A tryptophan on a short helix is the most distinctive residue of this site on RNA polymerase subunit sigma-70 from Subtercola. Around it lie aliphatic side chains, a proline and several basic residues. The binder is a nanobody, numbered sequentially along its chain rather than by an antibody scheme. Every structure and outcome here comes from computation, and nothing is measured at the bench.

The target, possibly one domain of the full protein: MAETLDELEEAVASLRVVTEERERLIRRRDELIRAALKGGATWVQIQGVTGLSPRGLSLAIKRLPEE

The starting nanobody: QVQLQESGGGLVQAGGSLRLSCAASGTSLVINNMGWYRQAPGKEREFVATIDDDGLTLYADSVKGRFTISRDNAKNTVYLQMNSLKPEDTAVYYCAVEATRNRGSTRLSQYWGQGTQVTVSS

Here is the predicted structure of the unmutated complex.
């Protein structure tokens, strides 16, 4: 019982670390999408690199703070 | 077959205004993003502004506050209101449209207009 709870706590901690890193990488990706668009890339080009749907592209751009 | 019809370019004095239009036509077209790019002589094409199907806009820093992009979804038309024009805005302005060909498709295709000349004299 106690060892299983320790293992569960370890798994949850590991998931938290990976989740935080994923969120950081998504923010970086979204910053790069905006920079690429301002540098003249098109949505077709961004889709080719990222695999995002048109809705996914719209949401990625929308999540960034307005400049 | 997708066709883009641009209009509204011309010669204007510095400080003046112009309104560009670009109408898109074609069968089964789902337009996700529309925008404007420009190319001055001897320079690379540069981003000006885009607007998506929900009205989310993005502007180049050089035009923000002076240019306004808008779209009329019923007419599949994008507009660029260009105020406080400067000689540095002189370029050929190209309309671009990014669209899926079918409902349910997520694969974007891009389409470009022929360009319309904007000349701003000092």

In the starting model, binder residues from all three CDR loops gather around that tryptophan, the target's W43. Each design makes substitutions in the nanobody and is compared with the parent, the best design so far.

Problem: What happens with D to L at position 54 in CDR2 and L to M at position 108 in CDR3?

Solution: Predicted affinity decreases sharply, and no reliable binding pose emerges. In the parent, the binder's D54 forms a salt bridge with the target's R55, while L108 rests against the target's W43, Q47 and P54. Leucine cannot form that bridge and methionine is more flexible than the leucine it replaces, so either change could be costly.

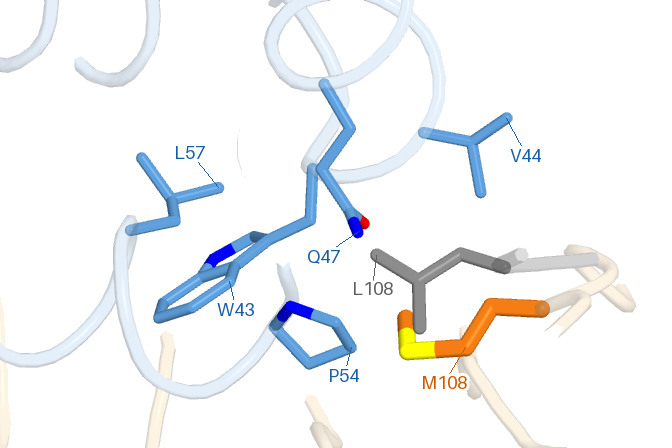
L to M at position 108 is shown near the target's W43, Q47 and P54, with the old side chain gray, the new one orange and target residues blue. The close-ups each come from a single predicted structure, whose polar contacts are dashed; the discussion ignores those that don't recur across predictions.

Problem: How does the parent respond to N to T at position 33 in CDR1 and E to D at position 98 in CDR3?

Solution: There is a large decrease in predicted affinity, and the complex is too uncertain to interpret. Both original residues touch the target's W43, and the binder's E98 also hydrogen bonds to the backbone of target residues W43 and V44. Aspartate keeps the charge but may be too short to reach.

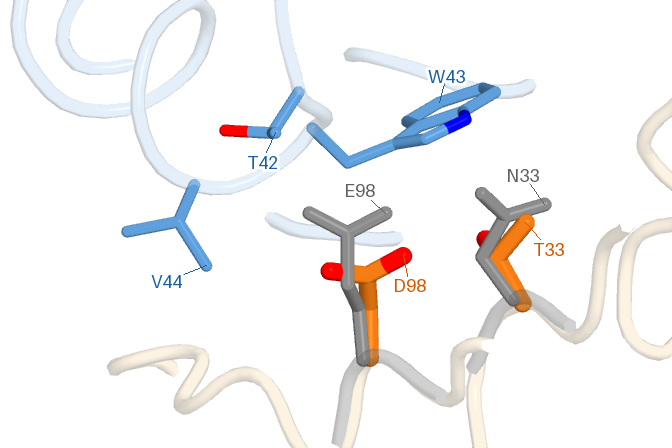
E to D at position 98 and N to T at position 33 appear with the target's T42, W43 and V44.

Problem: What comes of D to E at position 54 and L to V at position 56, both in CDR2?

Solution: Predicted affinity increases, and this design becomes the parent. The binder's V56 lies against the target's I61 and K62, as leucine did. Its E54 gives up the salt bridge to the target's R55 and only grazes the target's S58. These contacts do not explain the gain.

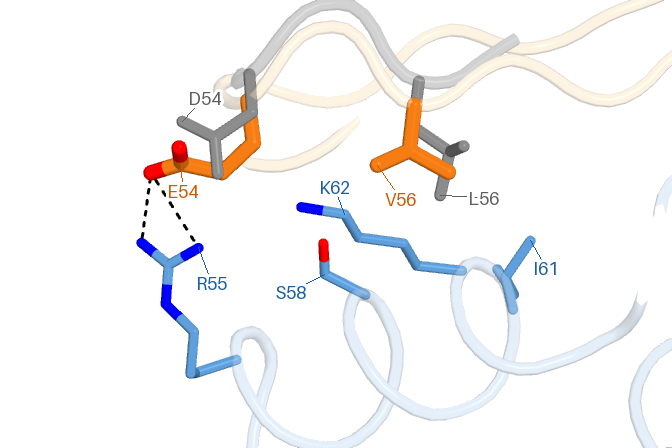
L to V at position 56 and D to E at position 54 are drawn with the target's R55, S58, I61 and K62.

Problem: What is the effect of V to Y at position 56 with E to I at position 98?

Solution: Predicted affinity decreases. The tyrosine keeps valine's partners, reaches the target's E66 and hydrogen bonds to its R34, while the binder's D52 and E54 gain salt bridges to the target's K62. Isoleucine, however, retains only the contact with W43 and cannot make glutamate's hydrogen bonds to the target backbone. Some packing on the target's S53 and P54 also goes, and the losses may outweigh the additions.

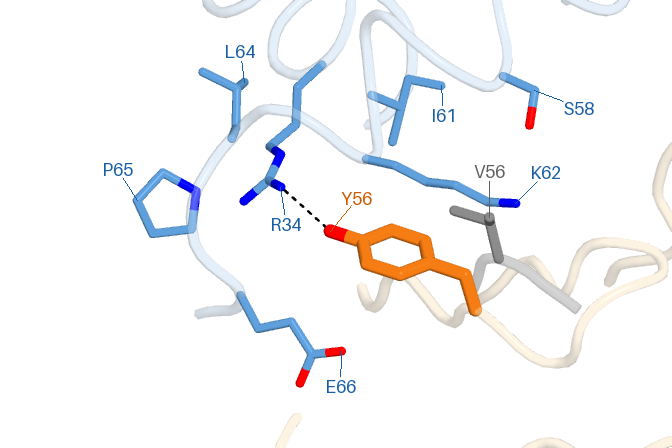
V to Y at position 56 is shown with target residues including R34, I61, K62 and E66.

Problem: How does N to D at position 32 in CDR1 fare alongside E to V at position 54?

Solution: The pair brings a steep decrease in predicted affinity, with no dependable pose. The binder's N32 sits against the target's P54, a nonpolar ring that offers a new charge no partner. Valine, meanwhile, removes an acid from near the target's basic R55 and K62. Either could contribute.

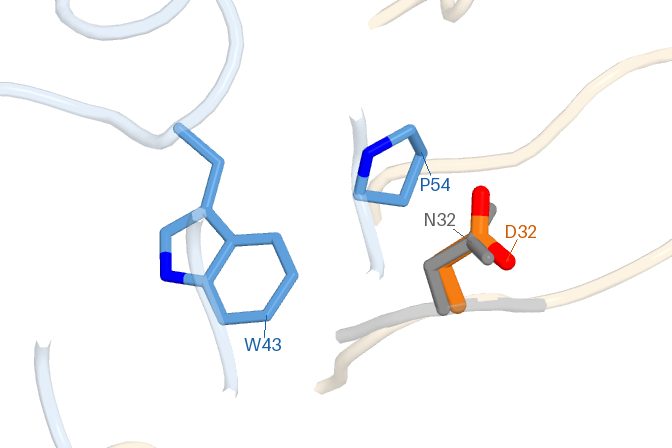
N to D at position 32 is laid onto the parent's pose beside the target's W43 and P54.

Problem: What follows from V to L at position 56 and L to A at position 108?

Solution: Predicted affinity decreases greatly, and the model cannot place the nanobody with confidence. The starting design already accommodates leucine at 56 against the target's I61 and K62, so suspicion falls on the alanine. A lone methyl group probably cannot fill the space among the target's W43, Q47 and P54, though this design does not isolate it.

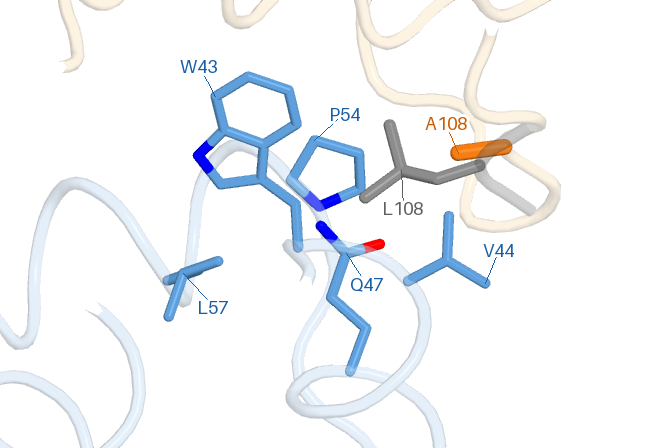
L to A at position 108 appears among the target's W43, V44, Q47, P54 and L57.

Problem: What do D to F at position 53 in CDR2 and S to G at position 109 in CDR3 do?

Solution: They produce a large decrease in predicted affinity and leave the pose unresolved. The binder's D53 has no lasting contact with the target, and S109 only brushes the target's V44, so lost contacts explain little. An exposed aromatic ring or a more flexible backbone might unsettle the loops.

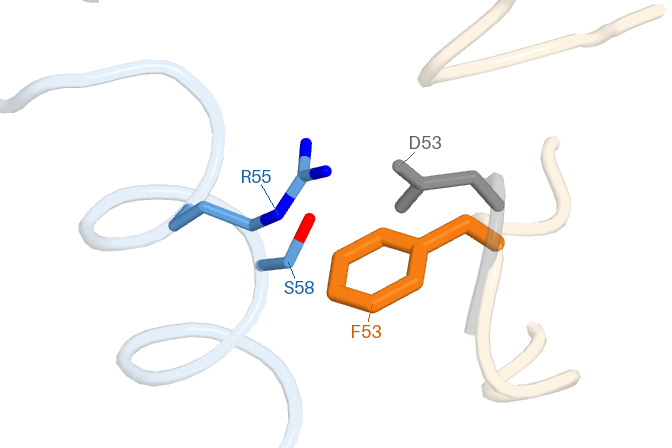
D to F at position 53 is drawn with the target's R55 and S58.

Problem: Where do Y to D at position 59 in CDR2 and L to F at position 108 lead?

Solution: Predicted affinity decreases steeply, without a trustworthy complex to inspect. The binder's Y59 hardly meets the target's K38, but may help support its own loop. Phenylalanine stays hydrophobic yet brings a broader, stiffer shape to leucine's place beside the target's W43. The two effects cannot be separated.

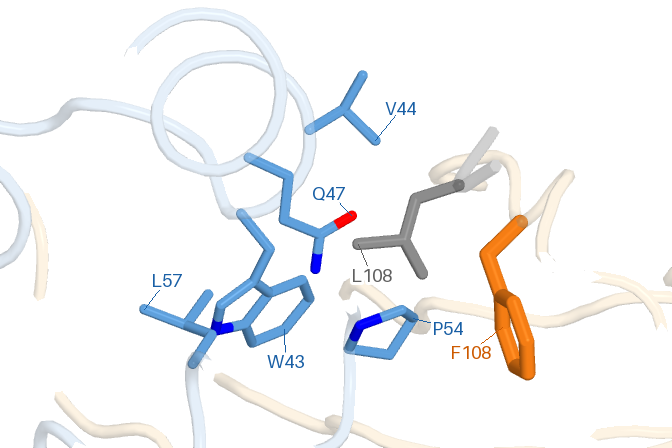
L to F at position 108 is shown with target residues including W43, Q47 and P54.

Problem: What happens with E to S at position 54 and Q to S at position 110 in CDR3?

Solution: The result is a decrease in predicted affinity. Serine at 54 skims the target's S58, much as glutamate does. At 110, glutamine's hydrogen bond to the target's T42 and its packing on V44 fade to light touches, and the binder's E98 also loses its packing on V44. Serine may be too short for this edge of the site.

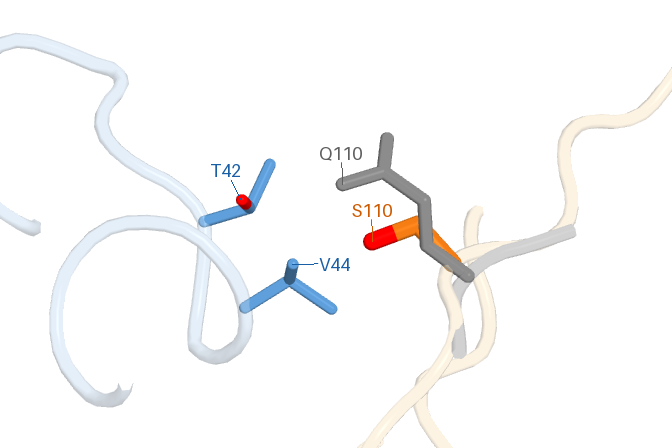
Q to S at position 110 appears beside the target's T42 and V44.

Problem: How do V to Q at position 56 and Q to G at position 110 compare with the parent?

Solution: Predicted affinity decreases by a wide margin, and no convincing pose is found. Glutamine puts a polar group where valine meets the target's I61 and K62. Glycine removes the side chain that reaches the target's T42 and V44. Both plausibly weaken the fit.

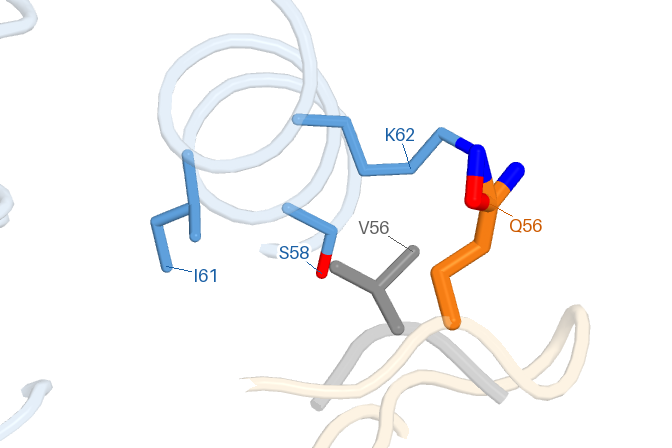
V to Q at position 56 is drawn with the target's S58, I61 and K62.

Problem: What results from L to F at position 58 in CDR2 and R to S at position 107 in CDR3?

Solution: A large decrease in predicted affinity follows. The phenylalanine keeps leucine's contacts with the target's R34, L37 and K38 and extends to its I61, which the binder's V56 no longer touches. Position 107 only grazes the target's Q47 before and after. The ring may crowd its neighbor, but the contacts hardly account for so big a change.

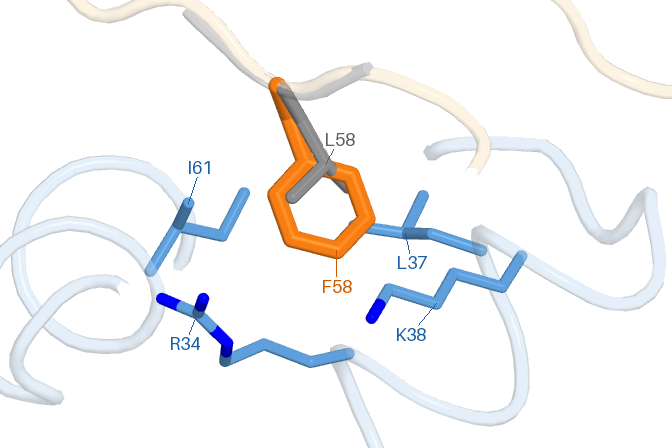
L to F at position 58 is shown among the target's R34, L37, K38 and I61.

Problem: What about V to E at position 56 with E to Y at position 98?

Solution: Predicted affinity decreases heavily, and the binding mode becomes uncertain. Glutamate at 56 could in principle pair with the target's K62, but it also puts charge against the nonpolar I61. Tyrosine at 98 may be too bulky for the spot where glutamate meets the target's W43 and V44 backbone.

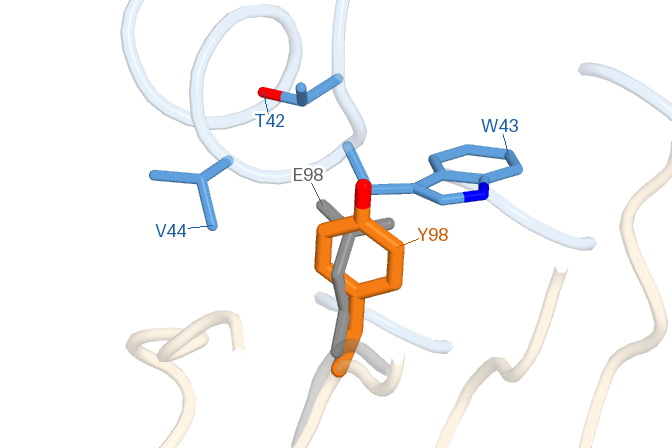
E to Y at position 98 appears with the target's T42, W43 and V44.

Problem: How does the parent take N to F at position 33 and T to D at position 106 in CDR3?

Solution: Predicted affinity increases, and both substitutions carry forward. Where asparagine touches only the target's W43, phenylalanine also reaches its P54, L57 and S58, a largely nonpolar patch suited to a ring. The binder's D106 keeps threonine's backbone hydrogen bond to the target's Q47 and its packing on S53 and P54. Elsewhere, the binder's T50 gains a hydrogen bond to W43 and E54 a salt bridge to the target's K62, while a few packing contacts slip. The ring is a plausible contributor, but is not tested alone.

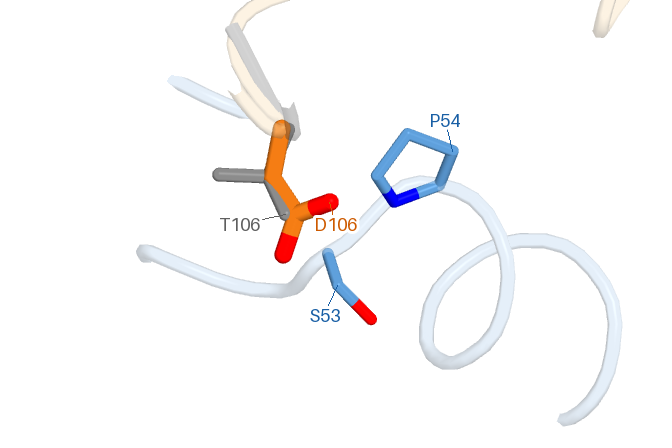
T to D at position 106 is drawn beside the target's S53 and P54.

Problem: What is the outcome of D to S at position 52 and E to D at position 54, both in CDR2?

Solution: Predicted affinity increases, making this the new parent. Serine preserves aspartate's hydrogen bond to the target's S58. Position 54 trades salt bridges with the target's R55 and K62 for its own hydrogen bond to that serine. The binder's V56 regains the target's I61, although E98 loses its hydrogen bonds to the target backbone. Short polar groups, with less crowded negative charge, may let CDR2 sit more comfortably.

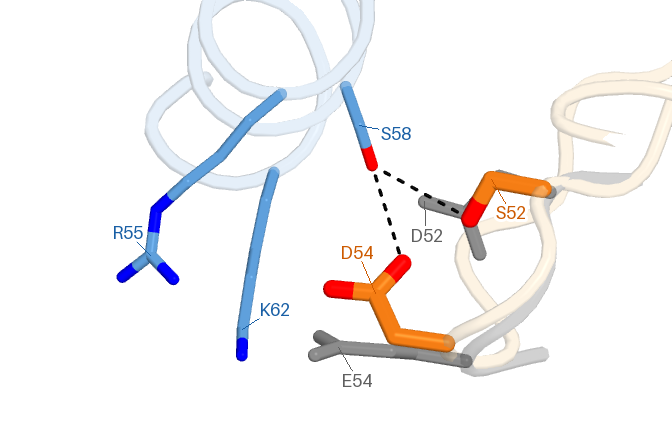
E to D at position 54 and D to S at position 52 are shown with the target's R55, S58 and K62.

Problem: What do L to I at position 58 and S to G at position 109 bring?

Solution: They bring a sharp decrease in predicted affinity. Isoleucine keeps the target's R34 and K38 but exchanges L37 for I61, while position 109 still barely meets the target's V44. The binder's S52 and D54 lose their hydrogen bonds to the target's S58, with D53 stepping in, and D106 loses its bond to the target's Q47. Branching closer to the backbone at 58, or flexibility at 109, may shift the loops.

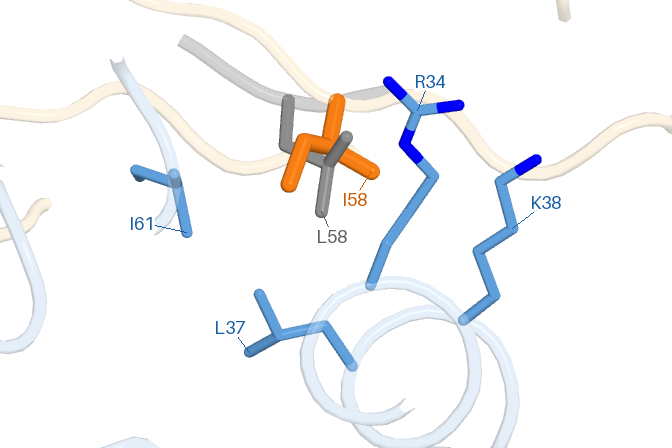
L to I at position 58 appears among the target's R34, L37, K38 and I61.

Problem: How does the parent fare with V to N at position 56 and E to P at position 98?

Solution: Predicted affinity decreases greatly, and the model offers no credible pose. Asparagine replaces the nonpolar surface facing the target's I61 and K62. Proline takes the place of a glutamate resting on the target's W43, and could distort the backbone at the base of CDR3.

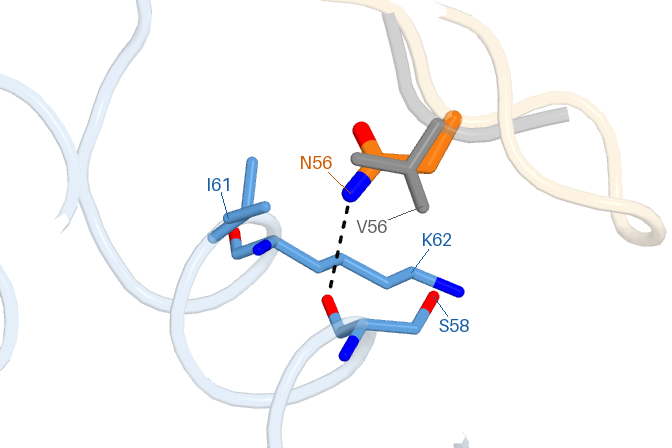
V to N at position 56 is drawn with the target's S58, I61 and K62.

Problem: What happens with F to W at position 33 and L to F at position 108?

Solution: The decrease in predicted affinity is large. The new tryptophan keeps the target's W43 and hydrogen bonds to its S58, but leaves P54 and L57 for I61 and K62. The binder's F108 now covers the target's W43, P54 and L57, retaining only the backbone hydrogen bond to Q47. The binder's T50 loses W43, and N32 loses P54. Two enlarged side chains may be competing for one patch.

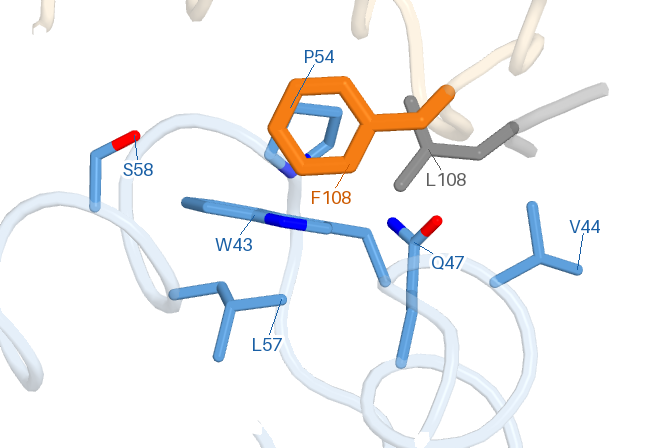
L to F at position 108 is shown with target residues including W43, Q47, P54 and L57.

The best design overall is the one that introduces S52 and restores D54. It also carries F33, V56 and D106. Its predicted affinity is far higher than that of the starting nanobody, and its modelled interface is moderately confident.

The final sequence: QVQLQESGGGLVQAGGSLRLSCAASGTSLVINFMGWYRQAPGKEREFVATISDDGVTLYADSVKGRFTISRDNAKNTVYLQMNSLKPEDTAVYYCAVEATRNRGSDRLSQYWGQGTQVTVSS

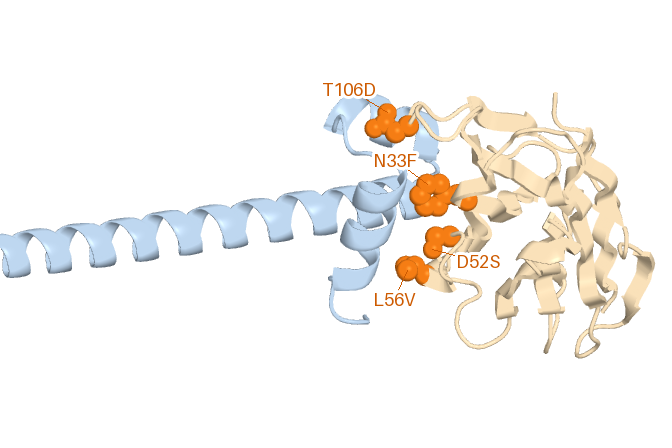
The whole final complex is shown with the target pale blue, the binder pale orange and the side chains that differ from the start as orange spheres.

Because the substitutions come in pairs, preferences at single positions remain inferences. The predictions favor a binder that surrounds the target's W43 and P54 with phenylalanine at 33 and leucine at 108, supported by N32, T50 and E98. They favor short polar side chains at 52 and 54 to hydrogen bond with the target's S58, a compact valine at 56 against its I61 and K62, and leucine at 58 against its R34, L37 and K38. At the edges, the binder's D106 holds the target's Q47 through its backbone, Q110 reaches T42, and the framework's D61 pairs with K38.

The predictions disfavor designs that replace the leucines at 58 or 108 or the glutamate at 98, put polar or aromatic residues at 56, shorten 110, or place glycine at 109. Extra bulk and extra salt bridges are no guarantee of higher predicted affinity on this target, where a close fit appears to matter more.